The binder covers a largely greasy surface on its target, an anti-sigma factor antagonist from a Planctomycetota bacterium. Leucine, isoleucine, valine and alanine side chains from several target helices form the middle of this surface, and a few loop residues complete it. Charged residues sit among them: an arginine on one side, and acidic residues that could pair with a basic partner or repel an acidic one. The binder is a small protein of two main helices. Everything here, structures and effects on binding alike, is computed by a structure prediction model and its scoring of the interface, not measured, so whether any design really binds is unknown.

The target's sequence: MRKFELKTQIVQKTLCARLSSDVDSGNAVILRSELAKAIQNGPPVVLLDLADVRKMDSAGIAVLVEMHDRLKQEGRQMGLINTPETVRGLLELLGVFEIYADMETGLKATKKLQANWQRLHDPTKPVE

The binder's starting sequence, which is the first template: MSPEKKEILEQFEKFYEELQEELREAKERGDPELAEILETFLRRLSRAWRRFQEKAEEEEREE

In silico complex, binder last:
């Protein structure tokens, strides 16, 4: 049960990545590696699904912040969905992430961002 | 200060302390990759915490 997995799928041209276990200092570096691979060559919007995460240490959150910053520098976005109550207030206070209640809400919010990204057709912004 | 903001501030402080402890442990263990990740996040967190504290002080008005 403590084994880390990152389950990914494309939904409405958005990368949906679910963390299948808790994250702590013991697997944070592995999470970093798996997330970096998952977002490589991916869509401009990434939604992280935290429904299966019961506990996330500061190490796990630090990795998510790093991935958010990396995406933002590429003109992309990371959002969080199904955020557990135990960490939701803190994540909102950090002000780093776009936090949505669920996948439906996150997908709606990302349609505008994806359209704007495509419209800005910039050599520094990958398409497809 | 509102009860909701007070609870969030307490959670922030606890998380901040946890982060500092994890950083200390990573350095002691000789895990430089984790230590770098935690230090970078600590800098961002310190900035956000200072901003939140300033806002909370602003709301603690006494007429």
């Amino acid at each position: 049960m403590r084994k880390f997995e990152l389950k990914t799928q494309i939904v409405q041209k958005t990368l949906c990545a679910r963390l299948s276990s808790d994250v702590d200092s013991g697997n944070a570096v592995i999470l970093r590696s798996e997330l970096a691979k998952a977002i490589q060559n991916g869509p401009p919007v990434v939604l992280l699904d935290l429904a299966d995460v019961r506990k996330m240490d500061s190490a796990g959150i630090a990795v998510l912040v790093e991935m958010h910053d990396r995406l933002k520098q590429e003109g992309r976005q990371m959002g969080l969905i199904n955020t557990p109550e135990t960490v939701r207030g803190l994540l909102e206070l950090l002000g780093v992430f776009e936090i949505y209640a669920d996948m439906e809400t996150g997908l709606k919010a990302t349609k505008k961002l994806q359209a704007n990204w495509q419209r800005l057709h910039d050599p520094t912004k990958p398409v497809e | 200060m509102s009860p909701e903001k007070k609870e969030i501030l307490e959670q922030f402080e606890k998380f901040y302390e946890e982060l500092q402890e994890e950083l200390r442990e990573a350095k002691e263990r000789g895990d430089p990759e984790l230590a770098e990740i935690l230090e970078t996040f600590l800098r961002r967190l310190s900035r956000a915490w200072r901003r939140f504290q300033e806002k909370a002080e602003e709301e603690e008005r006494e007429e």

At the start, the binder's helix 1 sets I8, F12 and F15 against the target's L90 and L93, with F15 also reaching S58 and I61. Its helix 2 lays I37, L38 and F41 along the target's A59, I61, A62 and V65. Around this core, the binder's E33 pairs with the target's R32, its R44 pairs with D69, and its E22 hydrogen-bonds at S58 and A59 while sitting near the acidic D57. Each trial below changes the current template, and a variant becomes the new template only if it is predicted to do better.

Problem: What does L to I at position 19 do to the binder's affinity for the target? L19 is on helix 1 and rests against the target's S58.

Solution: Nothing meaningful; affinity is predicted to hold steady, and the template stays as it is. I19 rests on S58 just as L19 does. The two side chains are equally greasy and about the same size, which probably explains the small effect.

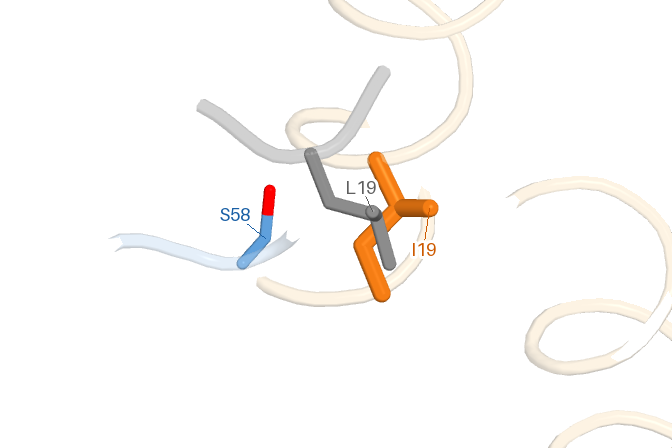
Close-up of L to I at position 19 with the target's S58; the old side chain is gray, the new one orange and the target's residue blue. Throughout, dashed lines are the polar contacts of just the one model drawn; the text goes by what most predictions agree on, which may be fewer bonds.

Problem: I wonder if you could help me understand the effect of Q to M at position 11 on how well the binder recognises the target. Q11, on helix 1, only grazes the target's L90.

Solution: Recognition looks essentially the same in the prediction, so the template is kept. M11 now lies against L93. Methionine suits a leucine neighbor better than glutamine does, but one modest contact at this spot is perhaps too little to shift the balance.

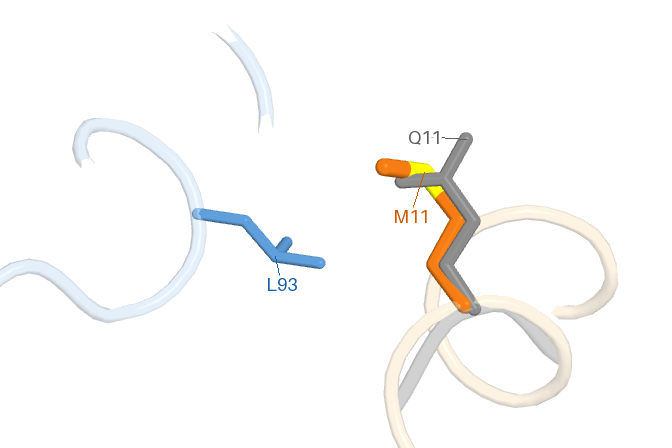
Close-up of Q to M at position 11 with the target's L93, the old binder laid onto the new pose.

Problem: How does the pair E to I at position 18 and L to F at position 38 alter the way the binder recognises the target? E18, on helix 1, skims S58, and L38, on helix 2, sits on A59.

Solution: Recognition is unchanged, as far as the model can tell, and the template stands. I18 touches nothing lasting, while F38 covers both S58 and A59. Nearby, E36 takes over the salt bridge to R32 from E33, I37 reaches V29, and E22 loses its hydrogen bond to the backbone of A59. Gains and losses may simply offset each other.

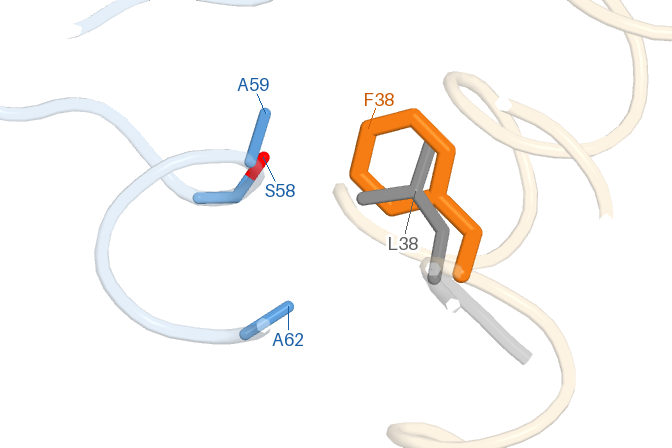
Close-up of L to F at position 38 with the target's S58, A59 and A62.

Problem: What do I to K at position 8 and Q to M at position 11, made together, do to the binder's affinity for the target? Both are on helix 1; I8 leans on L93 and Q11 grazes L90.

Solution: They raise it, by prediction, and the double mutant becomes the template. K8 still lies along L93, and M11 settles on L90. Since Q to M alone changes little in the earlier trial, the lysine, or the pairing, probably matters. A lysine can rest its greasy stem on a leucine and still keep its charge in water.

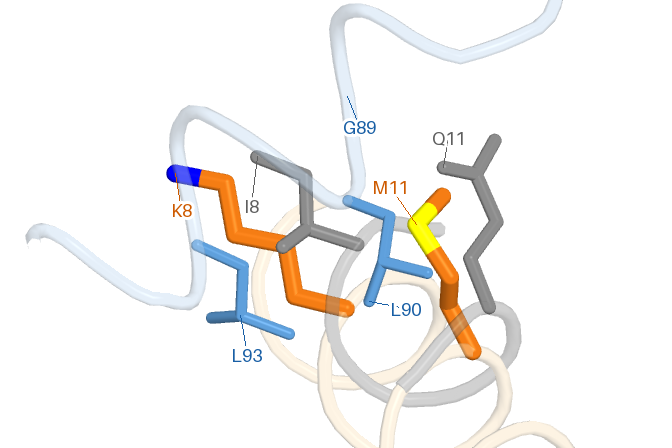
Close-up of Q to M at position 11 and I to K at position 8 with the target's G89, L90 and L93.

Problem: I wonder if you could help me understand the effect of F to L at position 15, I to L at position 37 and A to M at position 48 on how well the binder recognises the target. F15, on helix 1, covers S58, I61 and L90. On helix 2, I37 touches R32, A62 and V63, and A48 touches nothing.

Solution: Recognition improves in the model, and all three mutations are carried forward. L15 keeps S58 and L90 but gives up I61, L37 adds E66 to its contacts, and M48 reaches L94. A likely reason is that the longer side chain at position 48 adds greasy contact, though the trial can't separate the three.

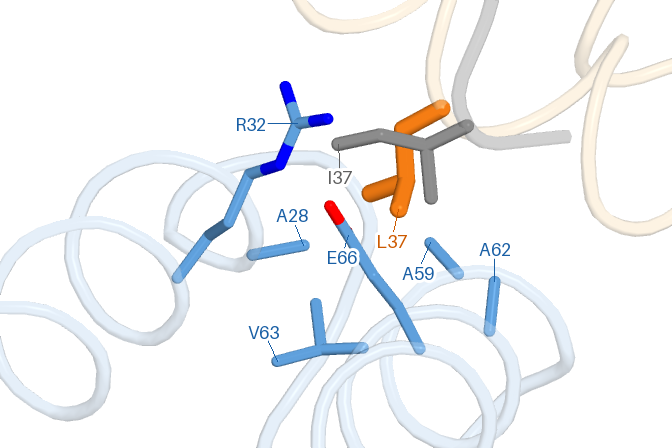
Close-up of I to L at position 37 with the target's A28, R32, A59, A62, V63 and E66.

Problem: How does R to P at position 43 alter the way the binder recognises the target? R43 is on helix 2 and has no contact with the target.

Solution: Recognition improves, according to the prediction, and P43 joins the template. The proline doesn't touch the target either; the one gain is that M48 now reaches V65 as well. That contact hardly accounts for the result, which is surprising because proline usually disturbs a helix.

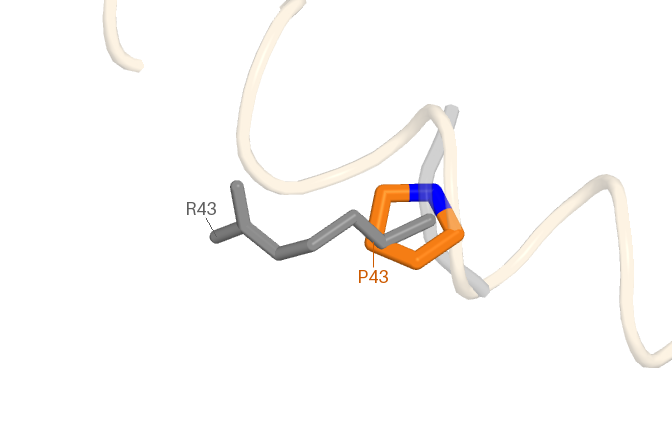
Close-up of R to P at position 43, with no target residue close enough to be drawn.

Problem: What do E to A at position 4, E to Q at position 22, E to S at position 36 and R to A at position 61 do to the binder's affinity for the target? E22, on helix 1, bonds to S58 and to the backbone of A59 but sits near D57, whose charge is the same. E36, on helix 2, pairs with R32. E4 and R61 touch nothing.

Solution: Nothing meaningful; the computed affinity holds steady and the template stays. Q22 hydrogen-bonds to D57 and keeps the backbone of A59, while S36 loses the pairing with R32. L15 reaches I61 and bonds to S58 through its own backbone, and E18 bonds to the backbone of S58. These gains may make up for the lost salt bridge.

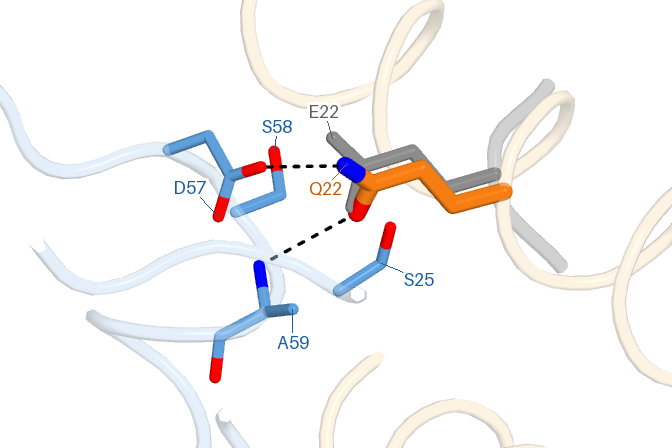
Close-up of E to Q at position 22 with the target's S25, D57, S58 and A59.

Problem: I wonder if you could help me understand the effect of F to R at position 12 and L to P at position 42 on how well the binder recognises the target. F12, on helix 1, sits on L93 and L94; L42, on helix 2, has no target contact.

Solution: Recognition suffers badly in the prediction, and the template is kept. The model can't place this variant reliably, so no new contacts can be read. A charged arginine is a poor replacement for phenylalanine among leucines, but a second proline beside P43 could also harm the helix, and the trial doesn't tell them apart.

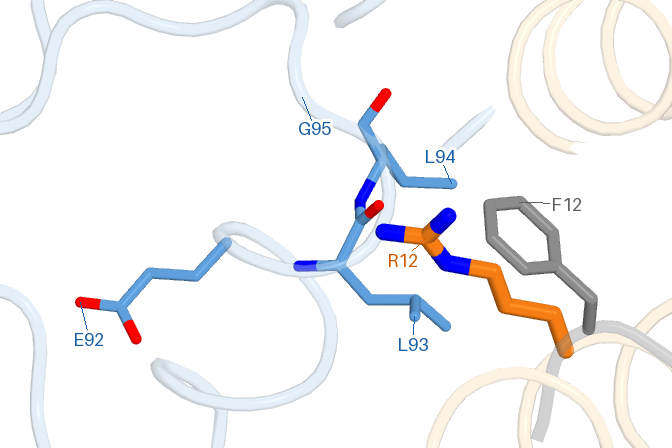
Close-up of F to R at position 12 with the target's E92, L93, L94 and G95, the variant laid onto the earlier design's pose.

Problem: How do E to Y at position 33 and M to F at position 48 alter the way the binder recognises the target? Both are on helix 2; E33 lies against V29, and M48 touches V65, L94 and V96.

Solution: Recognition is unchanged in the model's view, so the template remains. Y33 still meets V29, and F48 covers the same three residues as M48. L15 also regains L90, and E18 bonds to the backbone of S58. Both new side chains are large enough to keep the old contacts, which probably explains the tie.

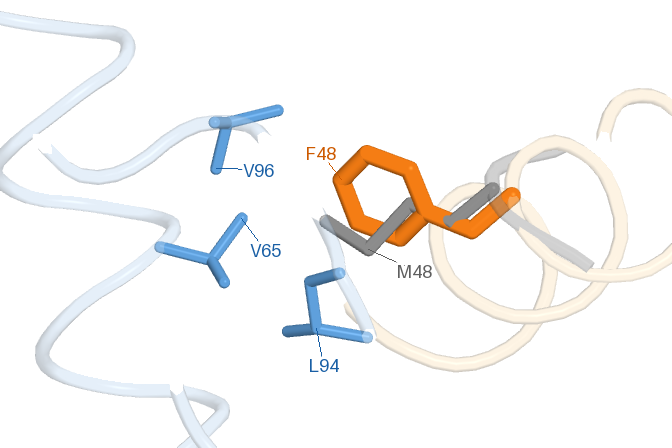
Close-up of M to F at position 48 with the target's V65, L94 and V96.

Problem: What does E to G at position 22 do to the binder's affinity for the target? E22 hydrogen-bonds to S58 and to the backbone of A59, with acidic D57 close by.

Solution: Nothing meaningful; affinity is expected to hold steady, and the template doesn't change. G22 has no side chain to reach the target, though E18 picks up a bond to the backbone of S58. Perhaps E22's hydrogen bonds are largely cancelled by its repulsion from D57.

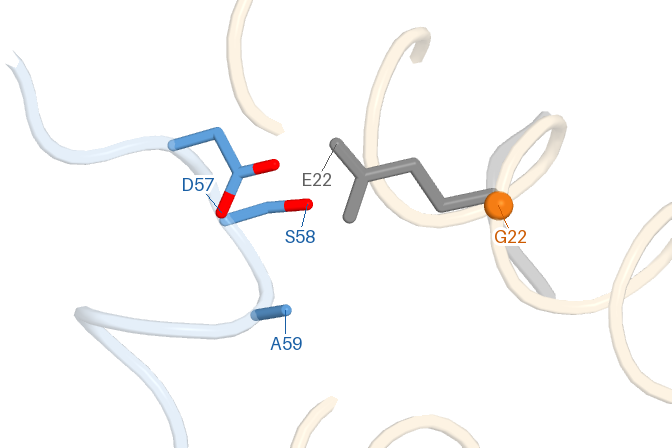
Close-up of E to G at position 22 with the target's D57, S58 and A59.

Problem: I wonder if you could help me understand the effect of L to I at position 19, now on the newer template, on how well the binder recognises the target. L19 still sits on S58.

Solution: Recognition again looks essentially the same by prediction, and the template keeps its leucine. I19 makes the same contact with S58, as expected from two greasy side chains of equal size.

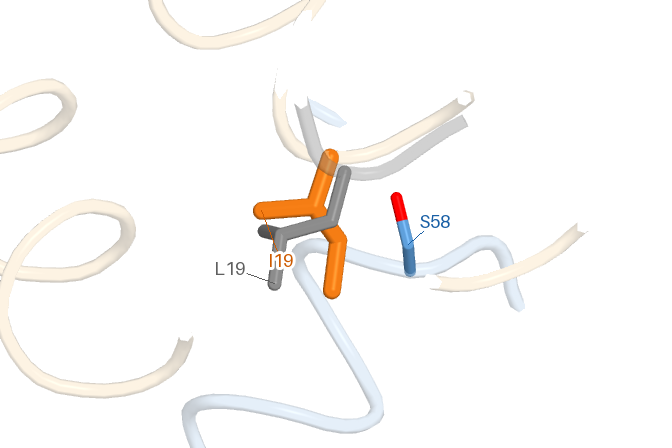
Close-up of L to I at position 19, on the newer template, with the target's S58.

Problem: How do L to Y at position 15, E to N at position 18 and L to T at position 38 alter the way the binder recognises the target? L15 sits on S58, E18 is near D57 with the same charge, and L38 covers A59.

Solution: Recognition worsens greatly in the prediction, and the template stays. Y15 actually touches more: S58, I61, L90 and L94, with a hydrogen bond to the backbone of S58. But N18 and T38 make only fleeting contact, E22 loses its hydrogen bond to S58, and M48 lets go of V65 and V96. The bulk of tyrosine may push neighbors out of place, though any of the three could be to blame.

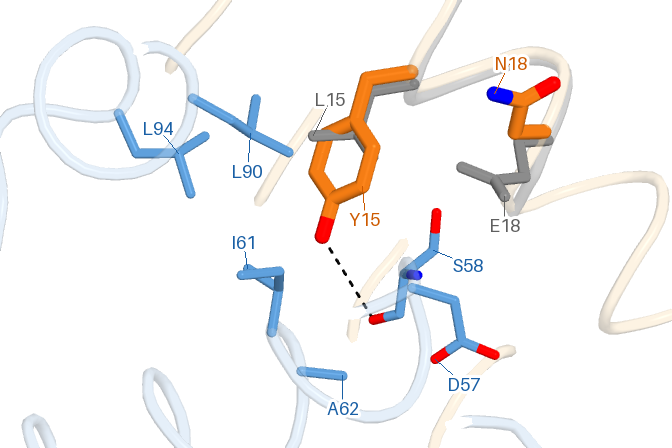
Close-up of L to Y at position 15 and E to N at position 18 with the target's D57, S58, I61, A62, L90 and L94.

Problem: What do E to G at position 36, F to W at position 52 and E to R at position 62 do to the binder's affinity for the target? All are on helix 2. E36 pairs with R32; F52 and E62 touch nothing in this template.

Solution: Nothing meaningful; the modelled affinity holds steady and the template is kept. G36 loses the salt bridge and R62 stays clear of the target, but W52 reaches L93. M11 and L15 both gain L90, and E22 touches D57, while M48 loses V65. The added greasy contacts may offset the lost charge pair.

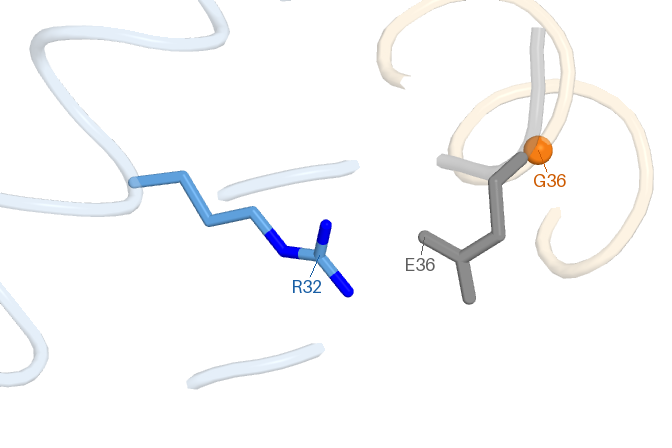
Close-up of E to G at position 36 with the target's R32.

Problem: I wonder if you could help me understand the effect of K to M at position 8 and L to M at position 15 on how well the binder recognises the target. K8 lies along L93, and L15 sits on S58.

Solution: Recognition suffers in the prediction, and the template stands. M8 keeps L93, but M15 leaves S58 for I61 and L94. E22 loses its bond to S58, and M48 loses V65 and L94. Methionine's extra length at position 15 may crowd M48 away from L94, though the loss of lysine's charge could also count.

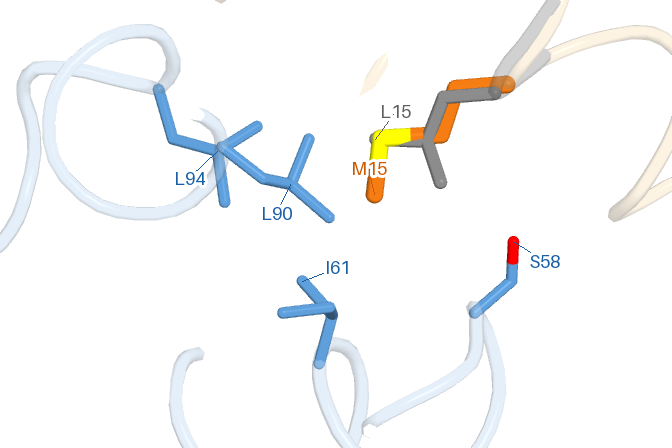
Close-up of L to M at position 15 with the target's S58, I61, L90 and L94.

Problem: How do E to V at position 7, L to S at position 19, E to G at position 36 and T to R at position 40 alter the way the binder recognises the target? L19 rests on S58 and E36 pairs with R32, while E7 and T40 touch nothing.

Solution: Recognition improves, the model predicts, and all four mutations enter the template. R40 forms a salt bridge with E66, despite lying near the like-charged R32. V7 and G36 make no contact, and S19 only brushes S58. L37 loses R32, L38 loses A59 and R44 loses V65. The new charge pair is the clearest gain, but the trial doesn't isolate it.

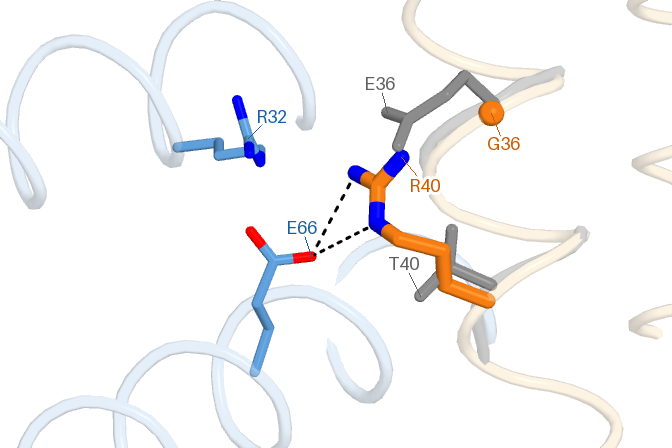
Close-up of T to R at position 40 and E to G at position 36 with the target's R32 and E66.

Problem: What do E to M at position 33 and F to H at position 41 do to the binder's affinity for the target? E33 lies against V29, and F41 covers I61, A62 and V65, all from helix 2.

Solution: They lower it sharply, by prediction, and the template stays. M33 and H41 keep the same contacts as before, yet F12 and M48 both lose L94. Histidine is more polar than phenylalanine and so less at home on a greasy patch, which is a plausible cause, though E to M comes along with it.

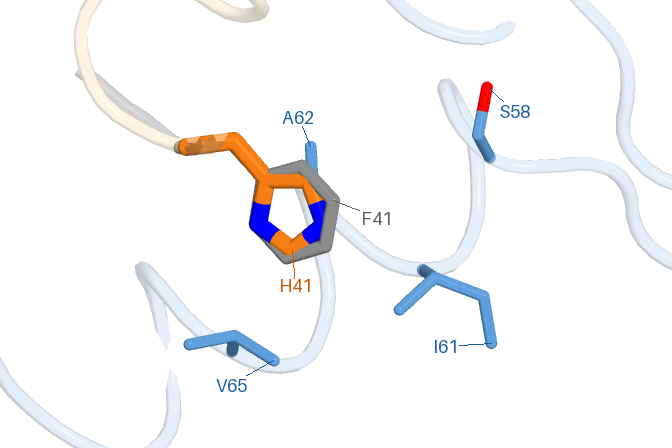
Close-up of F to H at position 41 with the target's S58, I61, A62 and V65.

Problem: I wonder if you could help me understand the effect of S to I at position 19 and E to Q at position 63 on how well the binder recognises the target. S19 brushes S58, and E63, in a loop near the binder's end, touches nothing.

Solution: Recognition suffers, in the model's estimate, and S19 stays in the template. I19 rests firmly on S58, L38 regains A59 and R44 regains V65, but R40 loses its salt bridge with E66. That lost charge pair may outweigh the greasy gains.

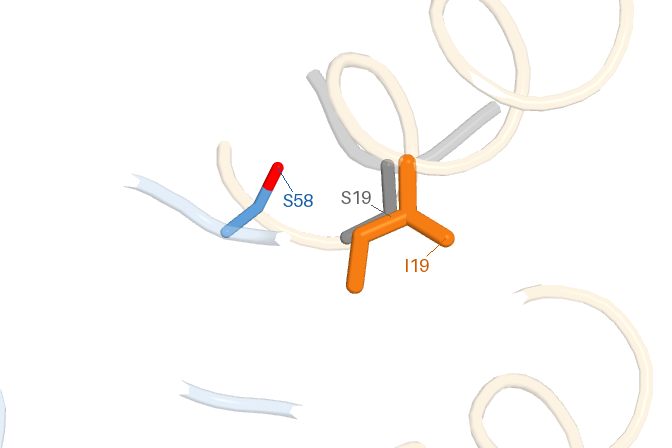
Close-up of S to I at position 19 with the target's S58.

Problem: How do E to R at position 25 and K to R at position 55 alter the way the binder recognises the target? E25 is on helix 1 and K55 on helix 2, and neither touches the target.

Solution: Recognition is unchanged in the prediction, and the template is kept. Neither arginine reaches the target, which fits the lack of effect.

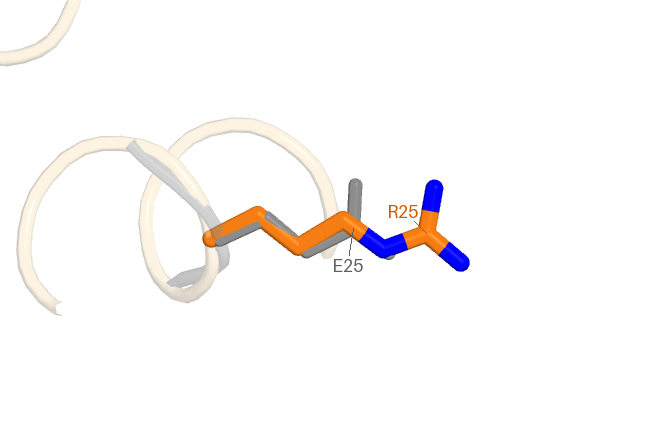
Close-up of E to R at position 25, with no target residue close enough to be drawn.

The best design overall is therefore the template formed when V7, S19, G36 and R40 came in together. It is predicted to bind far better than the starting design, and the model places it with confidence. Its sequence: MSPEKKVKLEMFEKLYEESQEELREAKERGDPELAGLLERFLPRLSRMWRRFQEKAEEEEREE

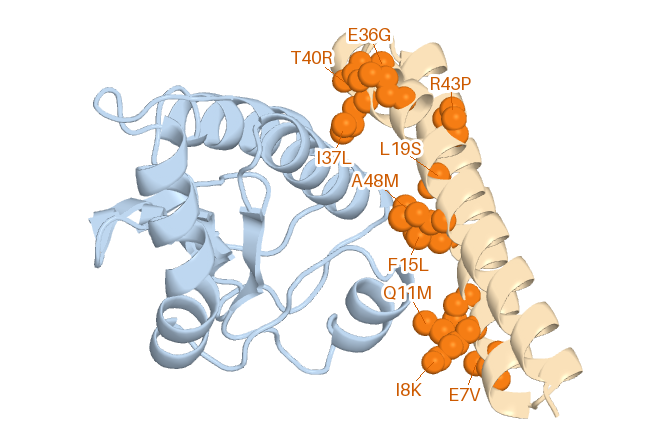
The whole final complex, with the target pale blue, the binder pale orange and the side chains that differ from the start shown as orange spheres.

What does this target want from a binder? The predictions favor a greasy core with charges placed around it. F12 against L93 and L94, and F41 against I61, A62 and V65, look like the anchors: the variants with arginine at 12 or histidine at 41 fall far behind, though each carries a second mutation. Position 15 seems to prefer leucine, since the variants with tyrosine or methionine there do worse, again in company. L37 suits A62 and V63, and position 48 wants a large greasy side chain near V65, L94 and V96, where methionine and phenylalanine appear to serve equally.

At the rim, a lysine at position 8 can lie along L93. Basic residues suit the target's acids: R40 faces E66, and R44, never varied here, faces D69. Losing the R40 pairing coincides with a weaker prediction. Some contacts seem dispensable: position 22 tolerates glutamine or glycine, and the E36 pairing with R32 can go without evident cost. Position 19 takes leucine or isoleucine equally on earlier templates, while serine appears in the best design. What the predictions advise against is polar or charged side chains in the greasy core, and judging a mutation by its contact count alone: Y15 gains contacts in a much weaker variant, and P43 helps without touching the target.